# Reshaping a minibinder against SAP18

A tyrosine on a β-strand of SAP18, a histone deacetylase complex subunit, offers a binder both an aromatic ring and a backbone to pair with. Nearby lie a tryptophan, a proline-bearing loop and a helix that mixes hydrophobic and acidic side chains.

The target sequence: MQTCPLLLRVFTTNNGRHHRMDEFARGNVPSSELQIYTWMDATLKELTSLVKEVYPEARKKGTHFNFAIVFPDLKRPGYRVKEIGSTMSGRKGTEDSMTLQSQKFQIGDYLDIAITPPNRAPPPSGRMRPY

The starting 94-residue minibinder: QSSSSYHHRFLVGPPVEVGGKQYRKLYLYIKGKLVELGIFQPIEQKDVMTIKDLEEILKKAKEQLKTAEGEEKELLKEAIKILKLMIKKAKKAQ

Folding the sequences together gives this model.
Amino acid sequence: MQTCPLLLRVFTTNNGRHHRMDEFARGNVPSSELQIYTWMDATLKELTSLVKEVYPEARKKGTHFNFAIVFPDLKRPGYRVKEIGSTMSGRKGTEDSMTLQSQKFQIGDYLDIAITPPNRAPPPSGRMRPY
Amino acid sequence: QSSSSYHHRFLVGPPVEVGGKQYRKLYLYIKGKLVELGIFQPIEQKDVMTIKDLEEILKKAKEQLKTAEGEEKELLKEAIKILKLMIKKAKKAQ
């Protein structure tokens, strides 16, 4: 268990799609950055709650949050994305208790959150969706 | 026995200018609310807060408490308790 908080760099979209990996190229990051100091046992539910405090519109029941880790590609310049799980405002989900530690998040990785408003379906993904 | 929950998170705000220098405000997320801690963060991010960083945050929170009122005062009292616990656990784990 980490005893001091670590920096978590979080990026959000509001269209249900993750940022393109070229937005992280050449030392750049997307403009939607949130900087959070937290511990590796932070859960998706807890991170969702904090995001909703920053973006009150995301509190609407049925808002979907798709979490992905953005990390350096070891074989070539650039970043890769790994979708890890999802949450939904106003509904308990099976992935709410998932932690960053369980998904092997590392210092220097980014967290990308694709937010889908309640009036549209989230884009398809390669993961089983709990909602 | 200590609390089983470490659900308190820091949020770093956007840059603000004070005295010709740029700073970022620090907030502590407590009980569904962001409590402003009256503390600047360097423009450059640290990957990990240190015990010294936490102690500086605590010092500033105690100063802020002297002028706080109402719900802000109660949240700030809770923030101070949480910061003290964070520091105690971090020192014990050295």

Every structure and every verdict on binding here is computed rather than measured. At the start, binder Phe10 and Val12 pair with the backbone of target Tyr37 and Gln35, while binder Asp47 and Met49 do likewise with target Leu7 and Pro5. Each trial makes its swaps in the parent, the best binder so far.

## Trial 1: S4N/Y6R/F40W/V48H

If the binder is given S4N/Y6R/F40W/V48H, it is predicted to bind better. Its Arg6 lies against target Trp39, which the tyrosine only grazes. His48 keeps valine's contact with target Leu6 but drops Cys4, and binder Asn4 and Trp40 find no stable partner. No swap can be credited alone, and all carry forward.

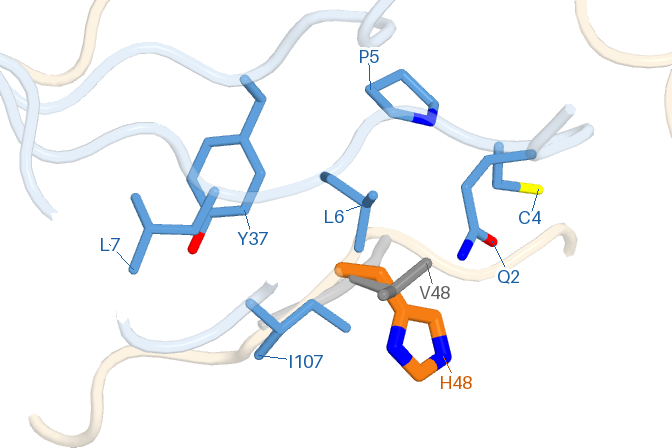
V48H, with the old side chain gray, the new one orange and target residues, including Cys4, Pro5 and Leu6, blue. Throughout, dashed lines are the polar contacts of just the one model drawn; some don't hold up in repeat predictions, and the text doesn't count them.

## Trial 2: N4A/S5A/R9M/M49E

The predicted consequence of N4A/S5A/R9M/M49E is greatly weakened binding. Binder Met9 lacks arginine's hydrogen bond to target Thr38 and salt bridge to Glu46. Glu49 lets go of target Pro5 and Tyr37, plausibly because a carboxylate suits those rings poorly, and the binder shifts. The parent stays.

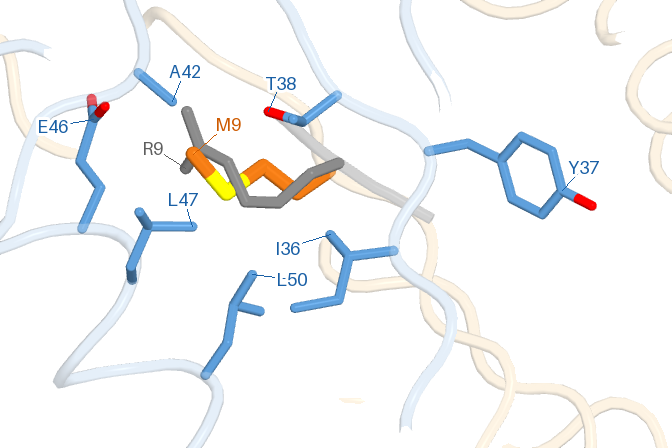
R9M beside target Thr38, Glu46 and Leu50.

## Trial 3: R9Y/F10L/L34M/A90E

The computed affinity of R9Y/F10L/L34M/A90E comes out far behind the parent's. The swaps replace binder Arg9 and Phe10, strand neighbours that hold target Thr38 and Tyr37. This variant cannot be placed reliably on the target, so there are no new contacts to explain the loss.

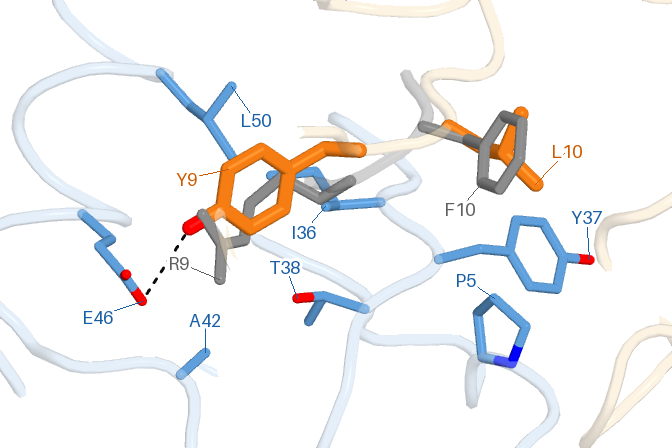
R9Y/F10L with target Pro5, Tyr37, Thr38 and Glu46.

## Trial 4: I51F

Given I51F, the binder is expected to bind worse. Either side chain at this second-helix position merely brushes target Cys4. Binder Arg6 comes off target Trp39, but the local contacts offer no explanation. Isoleucine stays.

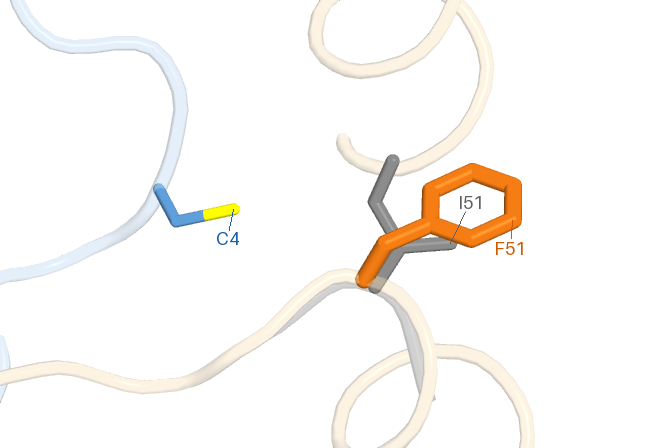
I51F near target Cys4.

## Trial 5: S5L

The modelled consequence of S5L is strengthened binding. In the binder's first helix, serine hardly reaches target Trp39, whereas leucine settles against it, probably burying nonpolar surface on the indole. Binder Arg6 meanwhile leaves that tryptophan and forms a salt bridge with target Glu46. This becomes the parent.

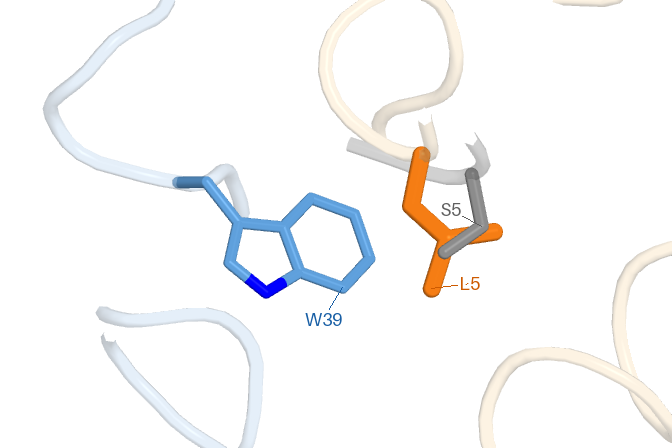
S5L beside target Trp39.

## Trial 6: L5D/P14I/K46Q/M49I

Set against the parent, L5D/P14I/K46Q/M49I falls far behind in predicted affinity. Binder Asp5 abandons target Trp39, and Gln46 loses the backbone hydrogen bond to target Tyr37. Binder Ile49 preserves methionine's contacts and Ile14 reaches target Val54, but the whole binder moves. The losses seem to outweigh the gains.

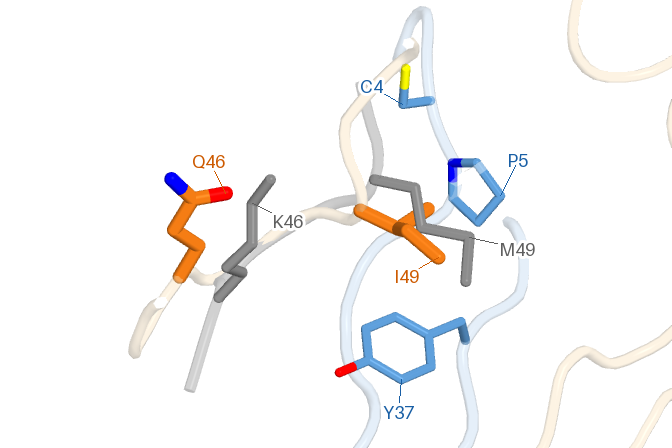
M49I/K46Q with target Cys4, Pro5 and Tyr37.

## Trial 7: H8Y/R9H/Y29F/P42H

With H8Y/R9H/Y29F/P42H, the binder is predicted to bind better. Its Tyr8 gains a backbone hydrogen bond to target Trp39. His9 gives up the salt bridge to target Glu46 yet still hydrogen-bonds to Thr38 and touches Leu50, suggesting that arginine's charge is dispensable. Binder Phe29 covers target Ser49, Leu50 and Glu53 just as tyrosine does, and binder His42 makes no lasting contact. The swaps pass together into the new parent.

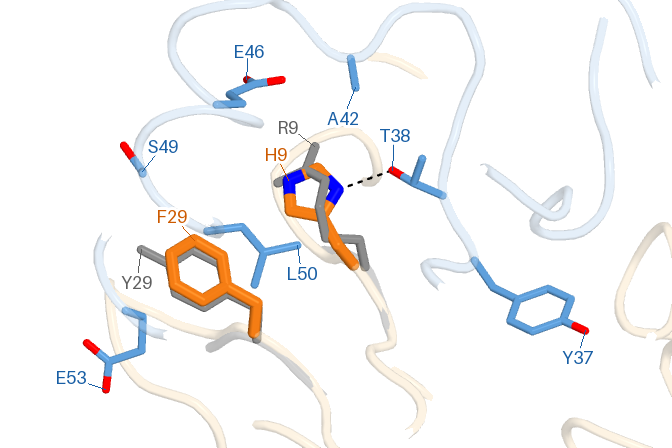
R9H/Y29F with target Thr38, Glu46, Ser49, Leu50 and Glu53.

## Trial 8: R6P/R24E/L34Q/H48K

The computed result of R6P/R24E/L34Q/H48K is much weaker binding. Binder Pro6 forfeits the salt bridge to target Glu46, and Gln34 leaves target Glu53, although Lys48 adds target Cys4. Binder Leu5 also detaches from target Trp39, perhaps because proline distorts the first helix. The parent stands.

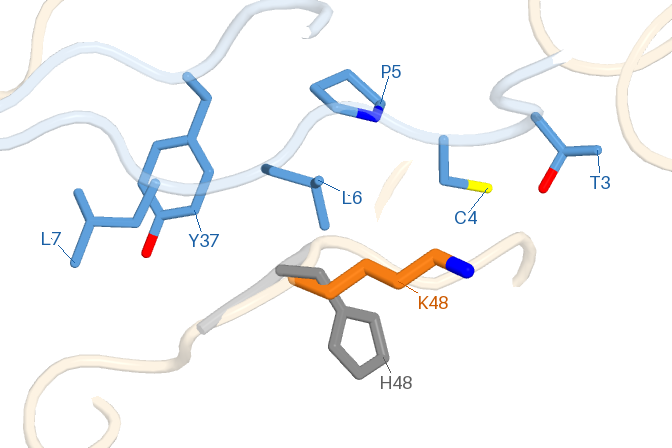
H48K beside target Cys4, Pro5 and Leu6.

## Trial 9: S2R/L5I/Y27T/L54Y

In predicted affinity, S2R/L5I/Y27T/L54Y trails the parent badly. Binder Arg2 forms salt bridges with target Asp41 and Glu46, while binder Arg6 loses that glutamate. Ile5 retains target Trp39, and Tyr54 touches target Cys4 as well as Pro5. These reasonable-looking contacts do not account for the drop.

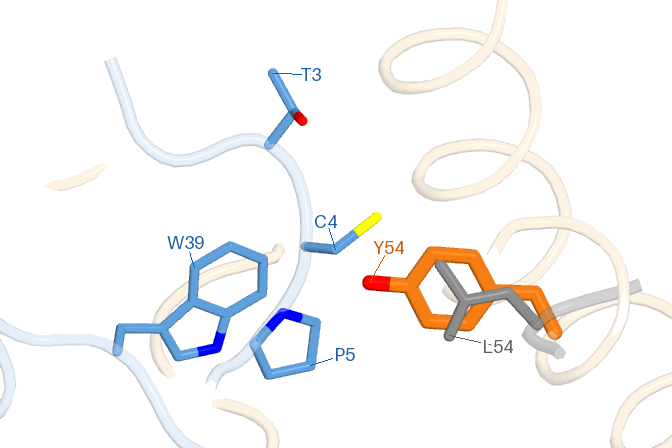
L54Y with target Thr3, Cys4, Pro5 and Trp39.

## Trial 10: F10Y

If the binder carries F10Y, it is expected to bind far worse. Its Tyr10 keeps target Pro5 and the backbone pairing with Tyr37, but no longer packs against that tyrosine. Only a hydroxyl has been added, so the likely reading is that this spot has little room for an extra polar group. Phenylalanine stays.

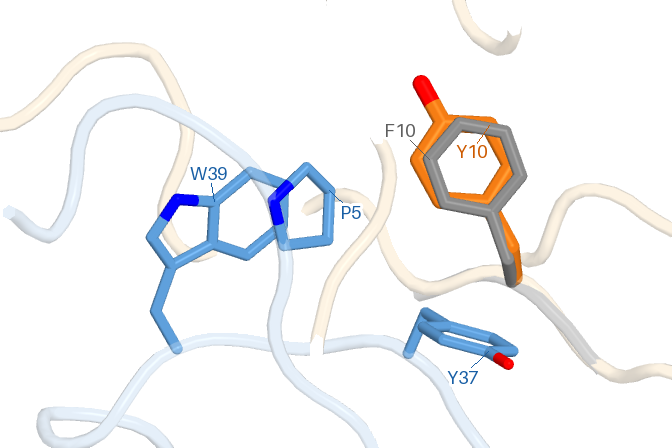
F10Y among target Pro5, Tyr37 and Trp39.

## Trial 11: Y8F/L11M/Y27W/D47A

The modelled effect of Y8F/L11M/Y27W/D47A is sharply weakened binding. Binder Phe8 loses the backbone hydrogen bond to target Trp39, and Met11 trades target Tyr131 for Val54. Binder Ala47 still pairs with target Leu7 but no longer reaches Ile107, while binder Trp27 finds no partner. The blame cannot be apportioned.

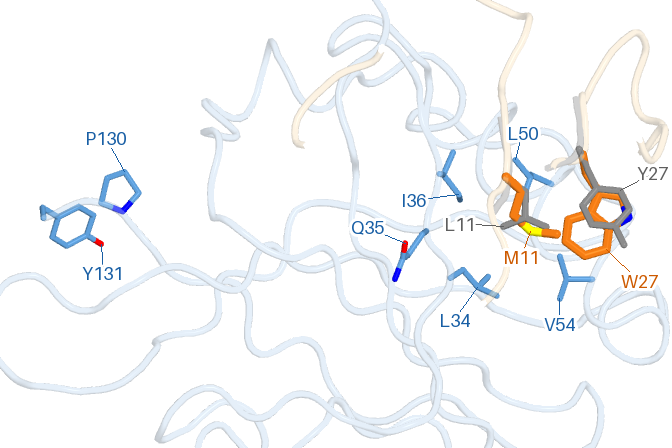
L11M/Y27W with target Leu50, Val54 and Tyr131.

## Trial 12: L5F/F29V/H48Y/M49L

The predicted affinity of L5F/F29V/H48Y/M49L comes out behind the parent's. Binder Phe5 fails to hold target Trp39, so hydrophobicity alone seems insufficient there, and the shorter Val29 reaches only target Leu50. Binder Leu49 keeps methionine's contacts and Tyr48 adds target Ile107, apparently without compensating.

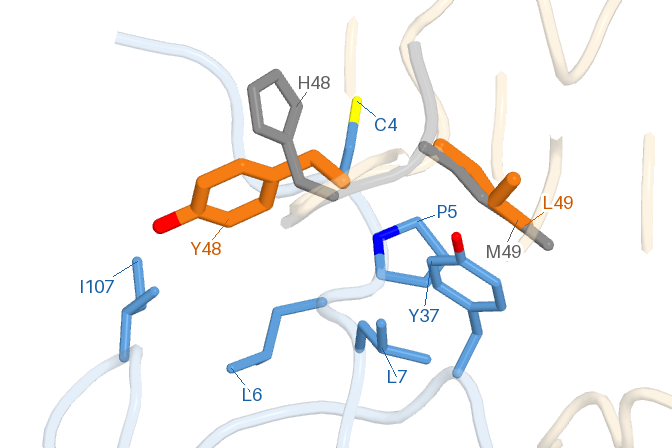
H48Y/M49L with target Pro5, Leu6, Tyr37 and Ile107.

## Trial 13: Y27F/F29L/H48D/M49D

Given Y27F/F29L/H48D/M49D, the binder is predicted to bind much worse. Its Asp48 loses target Leu6, Asp49 releases target Pro5 and Tyr37, and Leu29 misses target Ser49. The binder repositions, as in the variant with Glu49, which again suggests that an acid is unwelcome at position 49. Nothing carries forward.

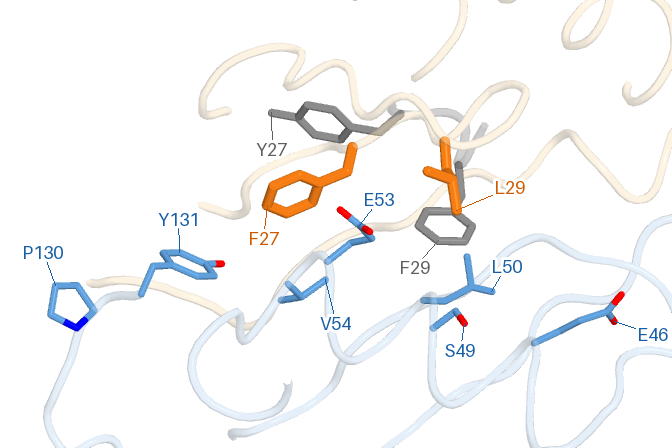
F29L/Y27F with target Ser49, Leu50, Glu53 and Tyr131.

## Trial 14: L54N

The computed consequence of L54N is a large loss of binding. Binder Leu54 rests on target Pro5, whereas asparagine only skims it. Elsewhere, binder Leu5 stops packing against target Trp39, and Arg6 loses target Glu46. A polar amide is probably poor cover for the proline ring, so leucine stays.

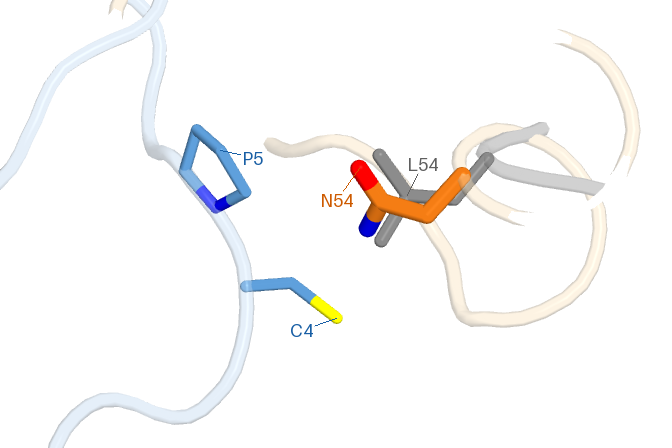
L54N beside target Cys4 and Pro5.

## Trial 15: Q1S/S2P/R6S/H48V

Set against the parent, Q1S/S2P/R6S/H48V comes out about even in predicted affinity. Binder Pro2 drops a hydrogen bond to target Asp41, Ser6 loses the salt bridge to target Glu46, and Val48 exchanges target Leu6 for Cys4. Those polar links appear expendable, unless the swaps offset one another. The parent is retained.

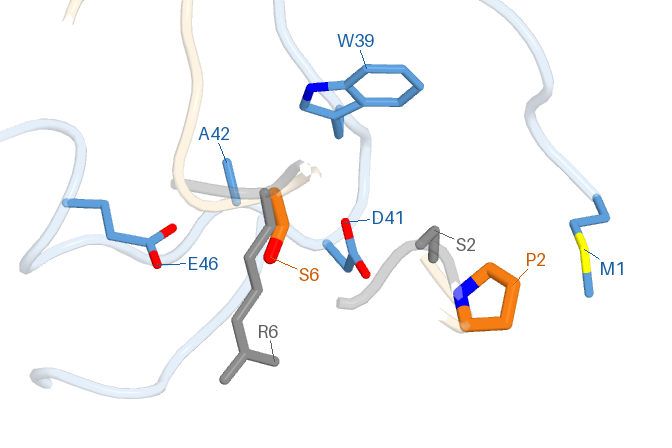
R6S/S2P with target Trp39, Asp41 and Glu46.

## Trial 16: L11Y/Y27G/F29P/M86I

With L11Y/Y27G/F29P/M86I, the binder is expected to bind far worse. Its Tyr11 spreads across target Leu34, Ile36, Leu50 and Val54, and Ile86 still meets target Trp39. However, Pro29 keeps only target Glu53, and binder Leu5 and Tyr8 lose their hydrogen bonds to target Trp39. Glycine and proline are poor strand formers and may unsettle the binder's sheet.

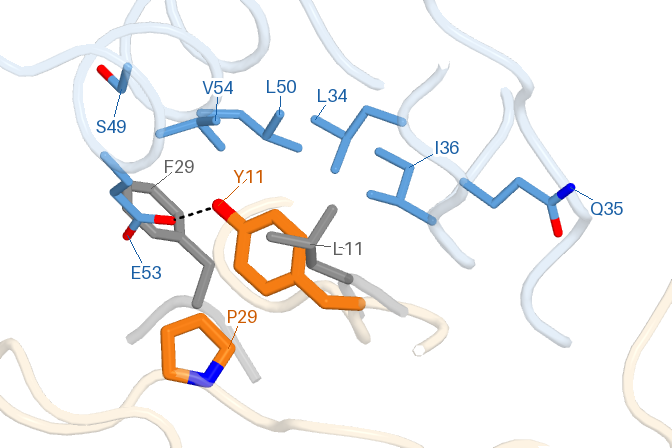
L11Y/F29P with target Leu34, Ile36, Leu50, Glu53 and Val54.

## The design with S4N/S5L/Y6R/H8Y/R9H/Y29F/F40W/P42H/V48H

The best design is the parent from trial 7, which also inherits the swaps of trials 1 and 5. It is predicted to bind far better than the start, with a confidently modelled interface.

Its sequence: QSSNLRHYHFLVGPPVEVGGKQYRKLYLFIKGKLVELGIWQHIEQKDHMTIKDLEEILKKAKEQLKTAEGEEKELLKEAIKILKLMIKKAKKAQ

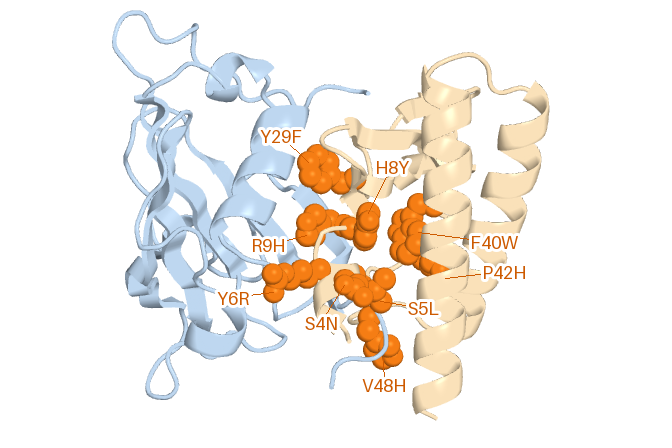
The final complex, with the target pale blue, the binder pale orange and side chains that differ from the start as orange spheres.

## What SAP18 wants from a binder

The predictions favor backbone pairing backed by well-fitted nonpolar side chains. Binder positions 10 and 12 pair with target Tyr37 and Gln35, and positions 47 and 49 with target Leu7 and Pro5. Single swaps give the firmest side-chain preferences: binder Leu5 against target Trp39, Phe10 against target Pro5 and Tyr37, and Leu54 over target Pro5.

More tentatively, the grouped swaps favor a hydrogen-bonding residue at binder position 9 for target Thr38, an aromatic ring at 29 across the target helix, and methionine or a similar aliphatic residue at 49. Salt bridges to target Glu46 appear optional.

In the binder, the predictions argue against tyrosine at 10, asparagine at 54 and phenylalanine at 51, and less directly against acids at 49 and glycine or proline in the third strand.